Edits to an antibody Fv against a NIPSNAP protein

A tryptophan set in a helix is the most distinctive residue of this site on a NIPSNAP protein from Pseudomonadota. Other helices, loops and strands add a mix of nonpolar and charged groups. All structures and binding effects described here are predicted by computation, and none is measured.

Target sequence: MIVEMRTYTLLPGKLREWLPFFEKERFPIQKKHLGNLVGYYTTDTGELNQIVQLWAYENYADREARRKALWSDPEWTDPSKSTISVMQKQESKILLPTAFSPSHF

Starting Fv: VH: QVQLVQSGAEVKKPGASVKVSCKASGYSFKKNGINWVRQAPRQGLEWMGMINLLFDVTRYAQKFKDRVTMTRDTSTSTVYMELSSLRSEDTAVYYCARMGLKKGKEIHWYWGQGTLVTVSS VL: DIVMTQTPLSLSVTPGQPASISCRSSESLEMQDDGPYLYWYLHKPGQPPQLLIYLVDRRASGVPDRFSGSGSGTDFTLKISRVEAEDVGVYYCMQINMIGYTFGGGTKVEIK

The predicted pose of the binder on its target:
Amino acid sequence: MIVEMRTYTLLPGKLREWLPFFEKERFPIQKKHLGNLVGYYTTDTGELNQIVQLWAYENYADREARRKALWSDPEWTDPSKSTISVMQKQESKILLPTAFSPSHF
Amino acid sequence: QVQLVQSGAEVKKPGASVKVSCKASGYSFKKNGINWVRQAPRQGLEWMGMINLLFDVTRYAQKFKDRVTMTRDTSTSTVYMELSSLRSEDTAVYYCARMGLKKGKEIHWYWGQGTLVTVSS
Amino acid sequence: DIVMTQTPLSLSVTPGQPASISCRSSESLEMQDDGPYLYWYLHKPGQPPQLLIYLVDRRASGVPDRFSGSGSGTDFTLKISRVEAEDVGVYYCMQINMIGYTFGGGTKVEIK
Repeated sequence: MIVEMRTYTLLPGKLREWLPFFEKERFPIQKKHLGNLVGYYTTDTGELNQIVQLWAYENYADREARRKALWSDPEWTDPSKSTISVMQKQESKILLPTAFSPSHF
Repeated sequence: QVQLVQSGAEVKKPGASVKVSCKASGYSFKKNGINWVRQAPRQGLEWMGMINLLFDVTRYAQKFKDRVTMTRDTSTSTVYMELSSLRSEDTAVYYCARMGLKKGKEIHWYWGQGTLVTVSS
Repeated sequence: DIVMTQTPLSLSVTPGQPASISCRSSESLEMQDDGPYLYWYLHKPGQPPQLLIYLVDRRASGVPDRFSGSGSGTDFTLKISRVEAEDVGVYYCMQINMIGYTFGGGTKVEIK
């Protein structure tokens, strides 16, 4: 099992508008394909204007297949719903659960 | 039907500014970004910048960022591109354009008719 | 800004023969969450640019299957398996990232 931590850094002042838009227009499609959401957060301290999301996959092949399915969905690739123009940065870190981590499968 | 209608041709002297308009119709104005692209004589397409109308964000190509301003008027569904400190090399056809869906499913690049700006002494 | 370099600048192709057009970005396009926003267009005189390929390898509706796209990282390719007379024009690659859009310089395709 692997957990991917994805961090979106948005332009200053755009998080308030982004959240409700993403929840309505983007998240349902993302969840449909990626499947096992561990958590979806905003930062309160440290670097601001960030969204942190955690997704669990069986392995790297599972992640690859699910992300390919996501990017094959016309509802996800619809250019009128893209939020790329308000992003400053997107980051990914793969995490390995420890023996004492809660199960997400 | 999606349409982008631009203002008419202009002739300018070096050092002047030009402001080109692009009126949008046939789609939800606030949901899409409008791009500005130019083509000089015998040259390729050159992206100048964009305005995202949903989030009110502008992005400019590095080459133009000190000379270009993009604005909008939501009440008239119109975007503007203003280019200052004009030089002869700014002579080009200027297009507004957006990427969106045609027939609800096809990714398509919609273009205005173009605005010729001529910069000459 | 990302620079997109197309090669060759022009192609003269015998009808029915394959053609291959390369597009190289100055920076990797793989660092985006959304994968490479890499597109191929055909611009014919007197017509608006026609989208051929989106997201590296996806054919737009109505585009013949003799057109295909591939690539990753900094290197992307448009292939035409058999060039026909209607394929004449200038081909552009284009990328979209968080900063903006960039067109390649174009590749003119002609029939011998």

The prefixes H: and L: mark the binder's heavy and light chains, and residues without a prefix belong to the target. Numbering is sequential along each chain and follows no antibody scheme. Each trial edits the best design so far, called the template, and is compared with it.

Trial 1. The pair H:I107->L and L:D33->G is predicted to roughly preserve affinity for the target. In CDR-H3, leucine rests on P79 as isoleucine does. In CDR-L1, glycine gives up the aspartate's salt bridges with R6 and R67 and its hydrogen bonds to Y8 and Q90, and only grazes R63. New contacts, including L:Q32 against E91 and a hydrogen bond from L:D34 to W71, may compensate. The template is unchanged.

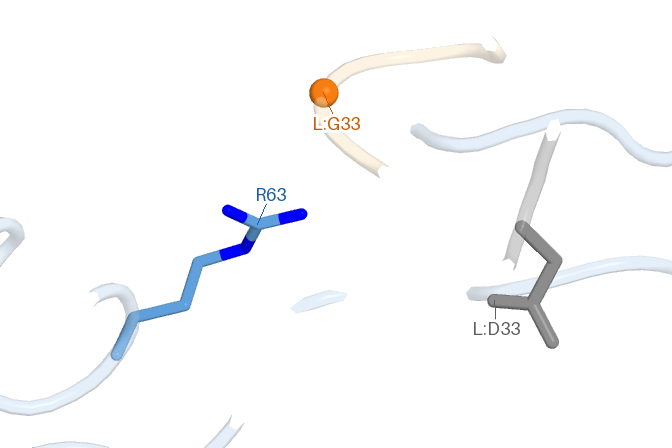
L:D33->G near target R63, with the old binder laid onto the new pose, the old side chain gray, the new residue orange and the target residue blue. Dashes in these pictures mark polar contacts in a single prediction; the text counts only contacts that most of the models share.

Trial 2. With H:F55->L and L:L55->I, the predicted interaction with the target suffers. In the template, H:F55 of CDR-H2 sits among E17, W18, F21, T83 and V86, while L:L55 of CDR-L2 lies against W71 and T77. The variant cannot be placed reliably on the target. Leucine may fill the phenylalanine's partly aromatic pocket less well, but the two effects are not separable. Neither edit is kept.

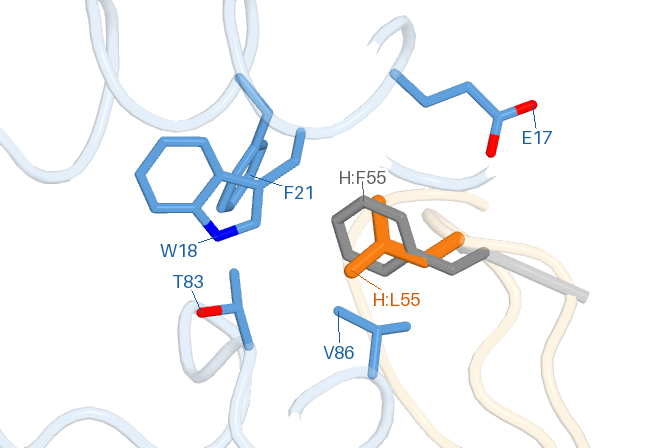
H:F55->L with target E17, W18, F21, T83 and V86.

Trial 3. Together, H:K105->G and L:M98->F are computed to strengthen binding. In CDR-L3, phenylalanine retains the methionine's contacts with I84, M87 and K89 and extends to Q88 and Q90, suggesting that a broad ring covers this stretch better. In CDR-H3, a lysine with no lasting contact gives way to a glycine that brushes P74. Either edit could contribute, and both enter the template.

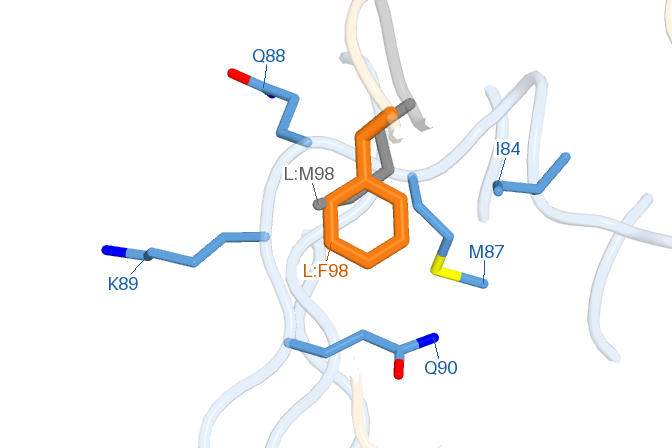
L:M98->F with target I84, M87, Q88, K89 and Q90.

Trial 4. After H:N32->F and H:F55->L, the modelled interface is plausibly far less stable. The template has H:N32 of CDR-H1 against S80 and the H:F55 ring in its pocket, but no dependable pose emerges for the variant. Losing that ring is again a likely cost, and a bulky residue beside S80 may add crowding. Both edits are dropped.

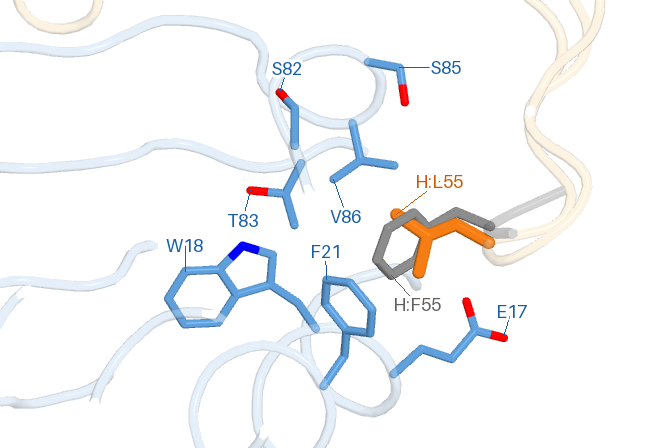
H:F55->L among target E17, W18, F21, S82, T83, S85 and V86.

Trial 5. L:G35->P, compared with the template, is predicted to enhance affinity. The CDR-L1 glycine makes no consistent contact, whereas proline lies against W71. Nearby, L:M31 and L:Q32 gain backbone hydrogen bonds to Q90 and R6 respectively, although L:D33 loses its salt bridge with R6. Proline probably helps both by offering a nonpolar ring to the tryptophan and by stiffening the loop. The edit is carried forward.

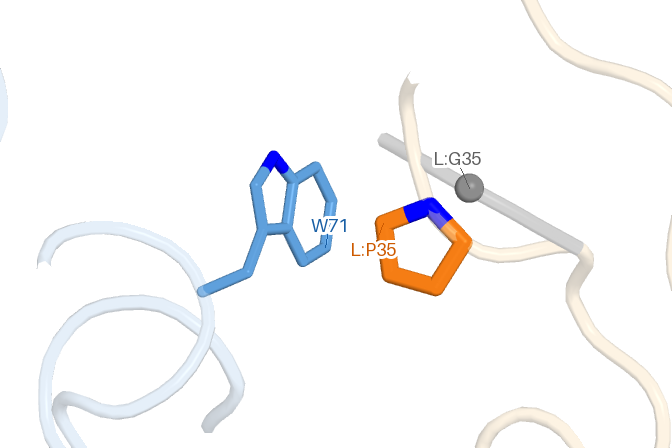
L:G35->P beside target W71.

Trial 6. The predicted interaction between the target and the variant with H:M99->K and L:Q32->N suffers greatly. In CDR-H3, lysine loses the methionine's contact with P79. In CDR-L1, asparagine keeps the backbone bond to R6 and the contact with S92, but exchanges packing against Q90 and E91 for a hydrogen bond to the Q90 backbone. L:I96 also draws away from I84. These changes do not readily explain so large a loss; an uncompensated charge on H:K99 is one possibility. The template stands.

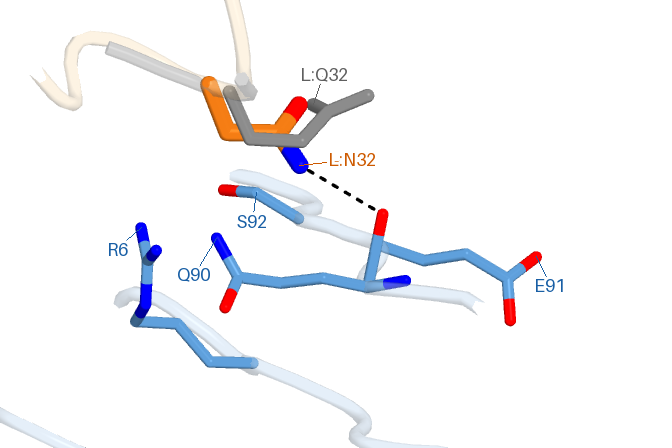
L:Q32->N with target R6, Q90, E91 and S92.

Trial 7. In the calculations, H:L54->F with L:M31->L leaves binding about the same. Phenylalanine in CDR-H2 meets F21 just as leucine does, so the larger side chain finds no new partner. In CDR-L1, L:L31 lacks the methionine's backbone hydrogen bond to Q90 and only skims R6 and Q90. The pair is not adopted.

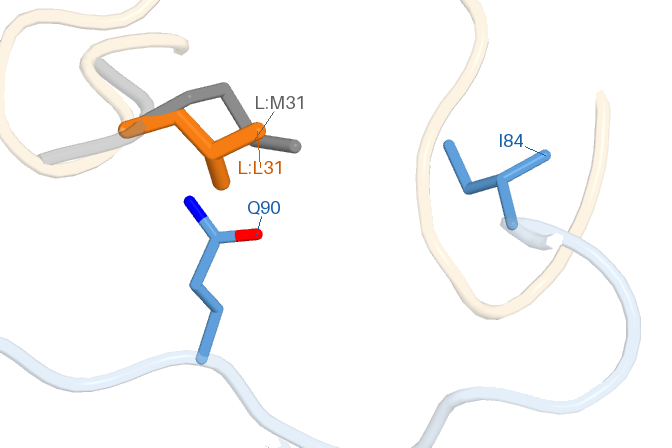
L:M31->L with target I84 and Q90.

Trial 8. The modelled interface after H:S28->N and H:K31->R is plausibly as stable as before. Both edits are in CDR-H1, where position H:28 has no settled contact either way. Arginine forms a salt bridge with E25, whereas lysine merely brushes S80. Such a pairing may gain little once both charges shed water. Neither edit is retained.

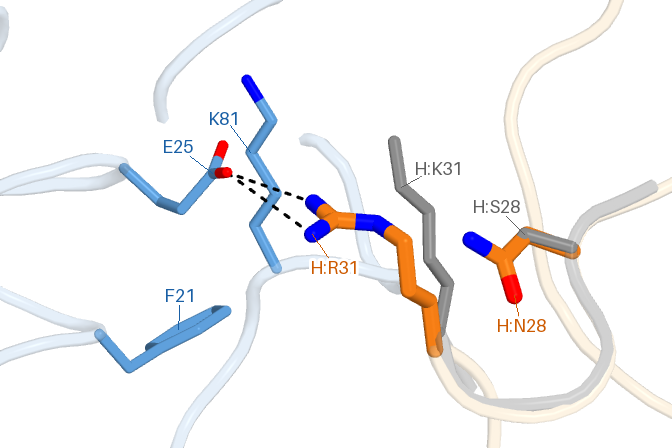
H:K31->R and H:S28->N with target F21, E25 and K81.

Trial 9. H:R59->Y is predicted to reduce affinity relative to the template. The CDR-H2 arginine hydrogen-bonds to the backbone of both S85 and M87, and tyrosine keeps only the bond to S85. H:F55 also loses F21 and H:V57 loses L11, although H:N32 gains hydrogen bonds to P79 and S80. Arginine's reach and multiple donors appear better suited to this stretch of backbone, and it stays in the template.

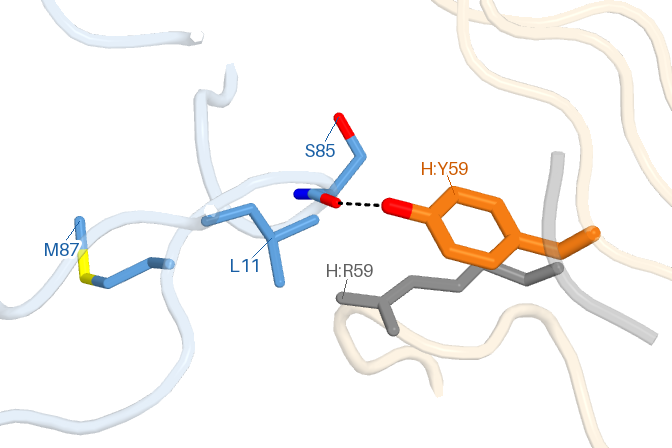
H:R59->Y with target L11, S85 and M87.

Trial 10. With H:G33->E, H:M99->K and L:M31->L, the predicted interaction benefits. The edited residues' own contacts do not explain this: H:E33 in CDR-H1 has no steady target partner, H:K99 gives up P79, and L:L31 loses the backbone bond to Q90. Elsewhere, H:D56 gains a backbone hydrogen bond to K14 and H:R59 settles against L11, while some other packing is lost. Given trial 6, the glutamate may balance the lysine's charge within the binder, though no variant isolates this. All three edits join the template.

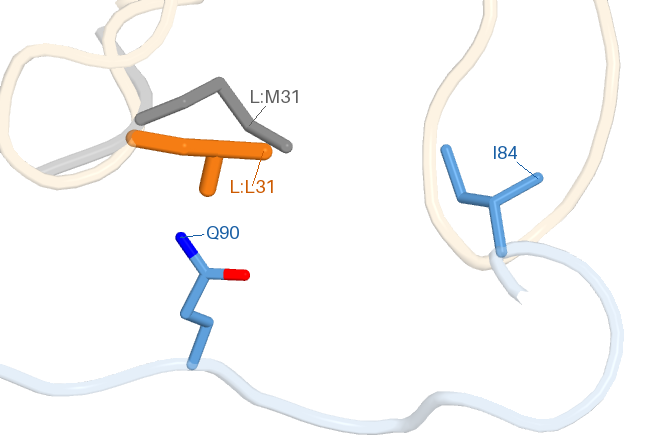
L:M31->L near target I84 and Q90.

Trial 11. The combination of H:N52->D and L:I96->V is computed to weaken binding. Aspartate in CDR-H2 stays against S85 and adds a hydrogen bond to it, and valine in CDR-L3 touches I84 as lightly as isoleucine does. The contacts leave the result unexplained, although partly burying a new charge could be costly. Both edits are discarded.

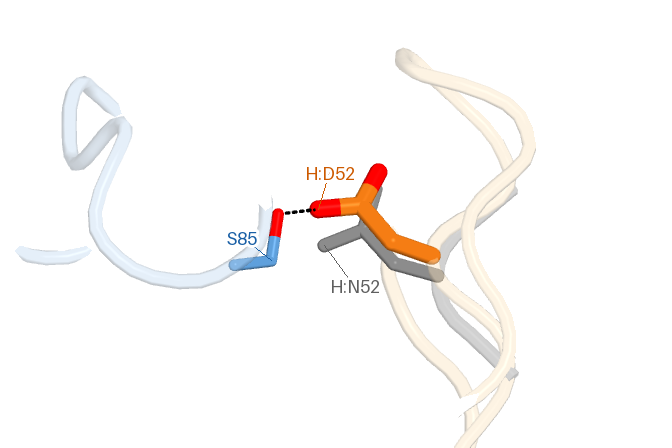
H:N52->D beside target S85.

Trial 12. After H:F55->E and L:F98->S, the interface is expected to be less stable. Glutamate holds none of the phenylalanine's contacts with K14, F21, T83 and V86. The binder shifts, and L:S98 meets L11, V86 and the I84 backbone instead of covering M87 through Q90. Replacing both rings with polar groups probably removes nonpolar surface that fixes the pose. The template keeps its phenylalanines.

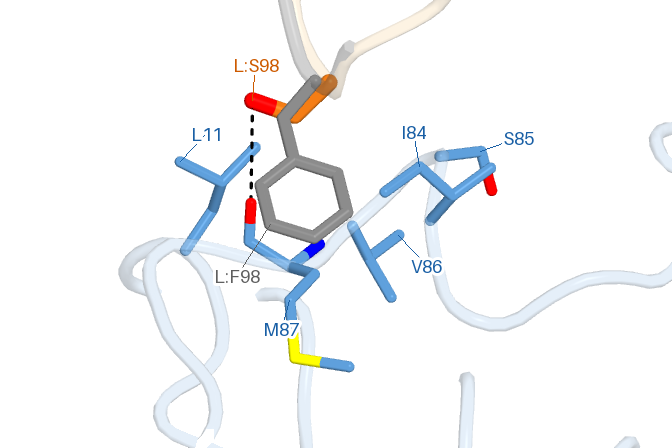
L:F98->S with target L11, I84, S85, V86 and M87, the old binder laid onto the new pose.

Trial 13. H:F55->A together with L:D34->S is predicted to reduce affinity sharply. In the current template, L:D34 of CDR-L1 forms salt bridges with R6 and R67, hydrogen-bonds to Q90 and touches W71. The variant's placement is too uncertain to assign contacts. Alanine is presumably too small for the H:F55 pocket and serine has no charge to offer the arginines, so each chain may lose an anchor. Neither edit is taken up.

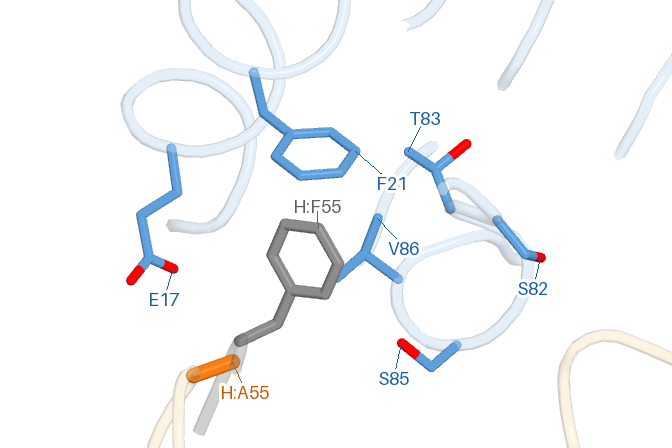
H:F55->A with target E17, F21, S82, T83, S85 and V86, the variant laid onto the earlier design's pose.

Trial 14. The modelled interaction between the target and the variant with H:L54->F and L:Q32->N benefits. H:F54 keeps the contact with F21, now between aromatic rings. L:N32 retains the backbone bond to R6 and lies along Q90, E91 and S92, while its other hydrogen bond moves from the backbone of Q90 to that of E91. The same edits belong to pairs that bring no gain in trials 6 and 7, so their value likely depends on the surrounding sequence. Both are carried forward.

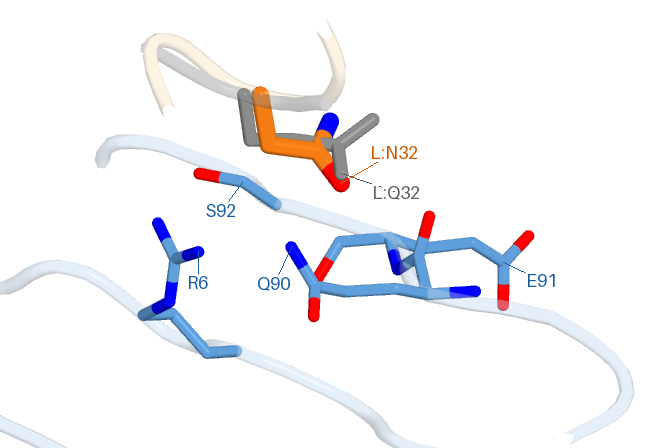
L:Q32->N alongside target R6, Q90, E91 and S92.

Trial 15. The set H:S28->N, H:K31->R and L:Y37->Q is predicted to weaken binding. The CDR-L1 tyrosine spans W71 and I84, whereas glutamine scarcely reaches W71. H:N28 stays free of the target, H:R31 grazes E25 and S80, and CDR-H3 loses packing against P74, E75 and S80. Because the heavy-chain pair is neutral in trial 8, loss of the tyrosine ring is the likelier cause, though that trial uses an earlier template. The edits are not kept.

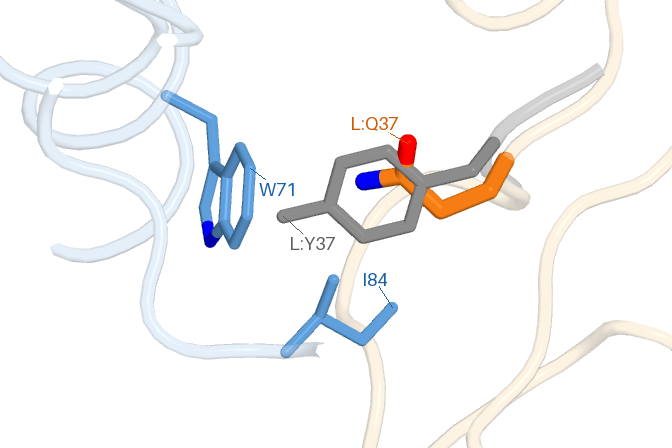
L:Y37->Q with target W71 and I84.

Trial 16. The computed interface after H:K31->R and H:I107->E is plausibly less stable. Arginine gains only glancing contact with F21 and E25. Glutamate largely loses the isoleucine's hold on P79, and H:L101 comes away from P79 and S80. Since leucine is tolerated at H:107 in trial 1, the proline ring probably prefers a nonpolar neighbor to a carboxylate. The template is unchanged.

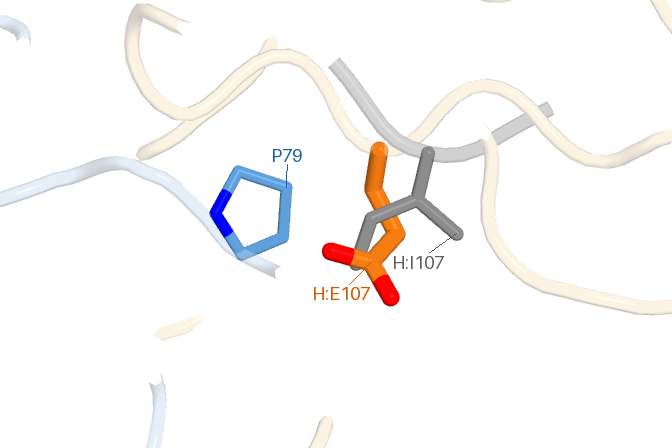
H:I107->E beside target P79.

The best design overall is the template from trial 14, which has a confidently modelled interface and is predicted to bind far better than the starting Fv. It carries H:G33->E, H:L54->F, H:M99->K, H:K105->G, L:M31->L, L:Q32->N, L:G35->P and L:M98->F.

Final Fv: VH: QVQLVQSGAEVKKPGASVKVSCKASGYSFKKNEINWVRQAPRQGLEWMGMINLFFDVTRYAQKFKDRVTMTRDTSTSTVYMELSSLRSEDTAVYYCARKGLKKGGEIHWYWGQGTLVTVSS VL: DIVMTQTPLSLSVTPGQPASISCRSSESLELNDDPPYLYWYLHKPGQPPQLLIYLVDRRASGVPDRFSGSGSGTDFTLKISRVEAEDVGVYYCMQINFIGYTFGGGTKVEIK

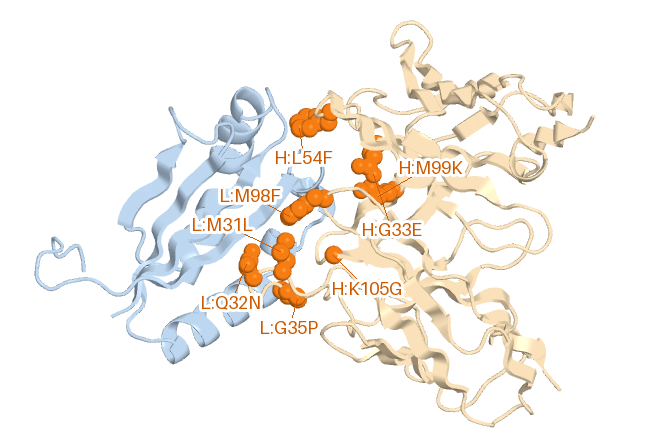
The whole final complex, with the target pale blue, the binder pale orange and the side chains that differ from the start as orange spheres.

Against this target, the predictions favor rings and nonpolar side chains at several separate patches. These are phenylalanine at H:55 against F21 and V86, phenylalanine at L:98 over I84 and M87 through Q90, proline at L:35 and tyrosine at L:37 around W71, and isoleucine or leucine at H:107 on P79. Of these, only the proline is tested alone. The favored polar contacts are arginine at H:59 for the S85 and M87 backbone, an acidic residue at L:34 facing R6 and R67, and an amide side chain at L:32 along Q90 through S92.

The predictions argue against smaller or charged replacements for H:F55, since every variant lacking that ring fares worse, and against tyrosine at H:59. Less directly, they disfavor serine at L:98, glutamine at L:37, glutamate at H:107 and lysine at H:99 without glutamate at H:33. An added salt bridge or hydrogen bond does not by itself ensure a predicted gain.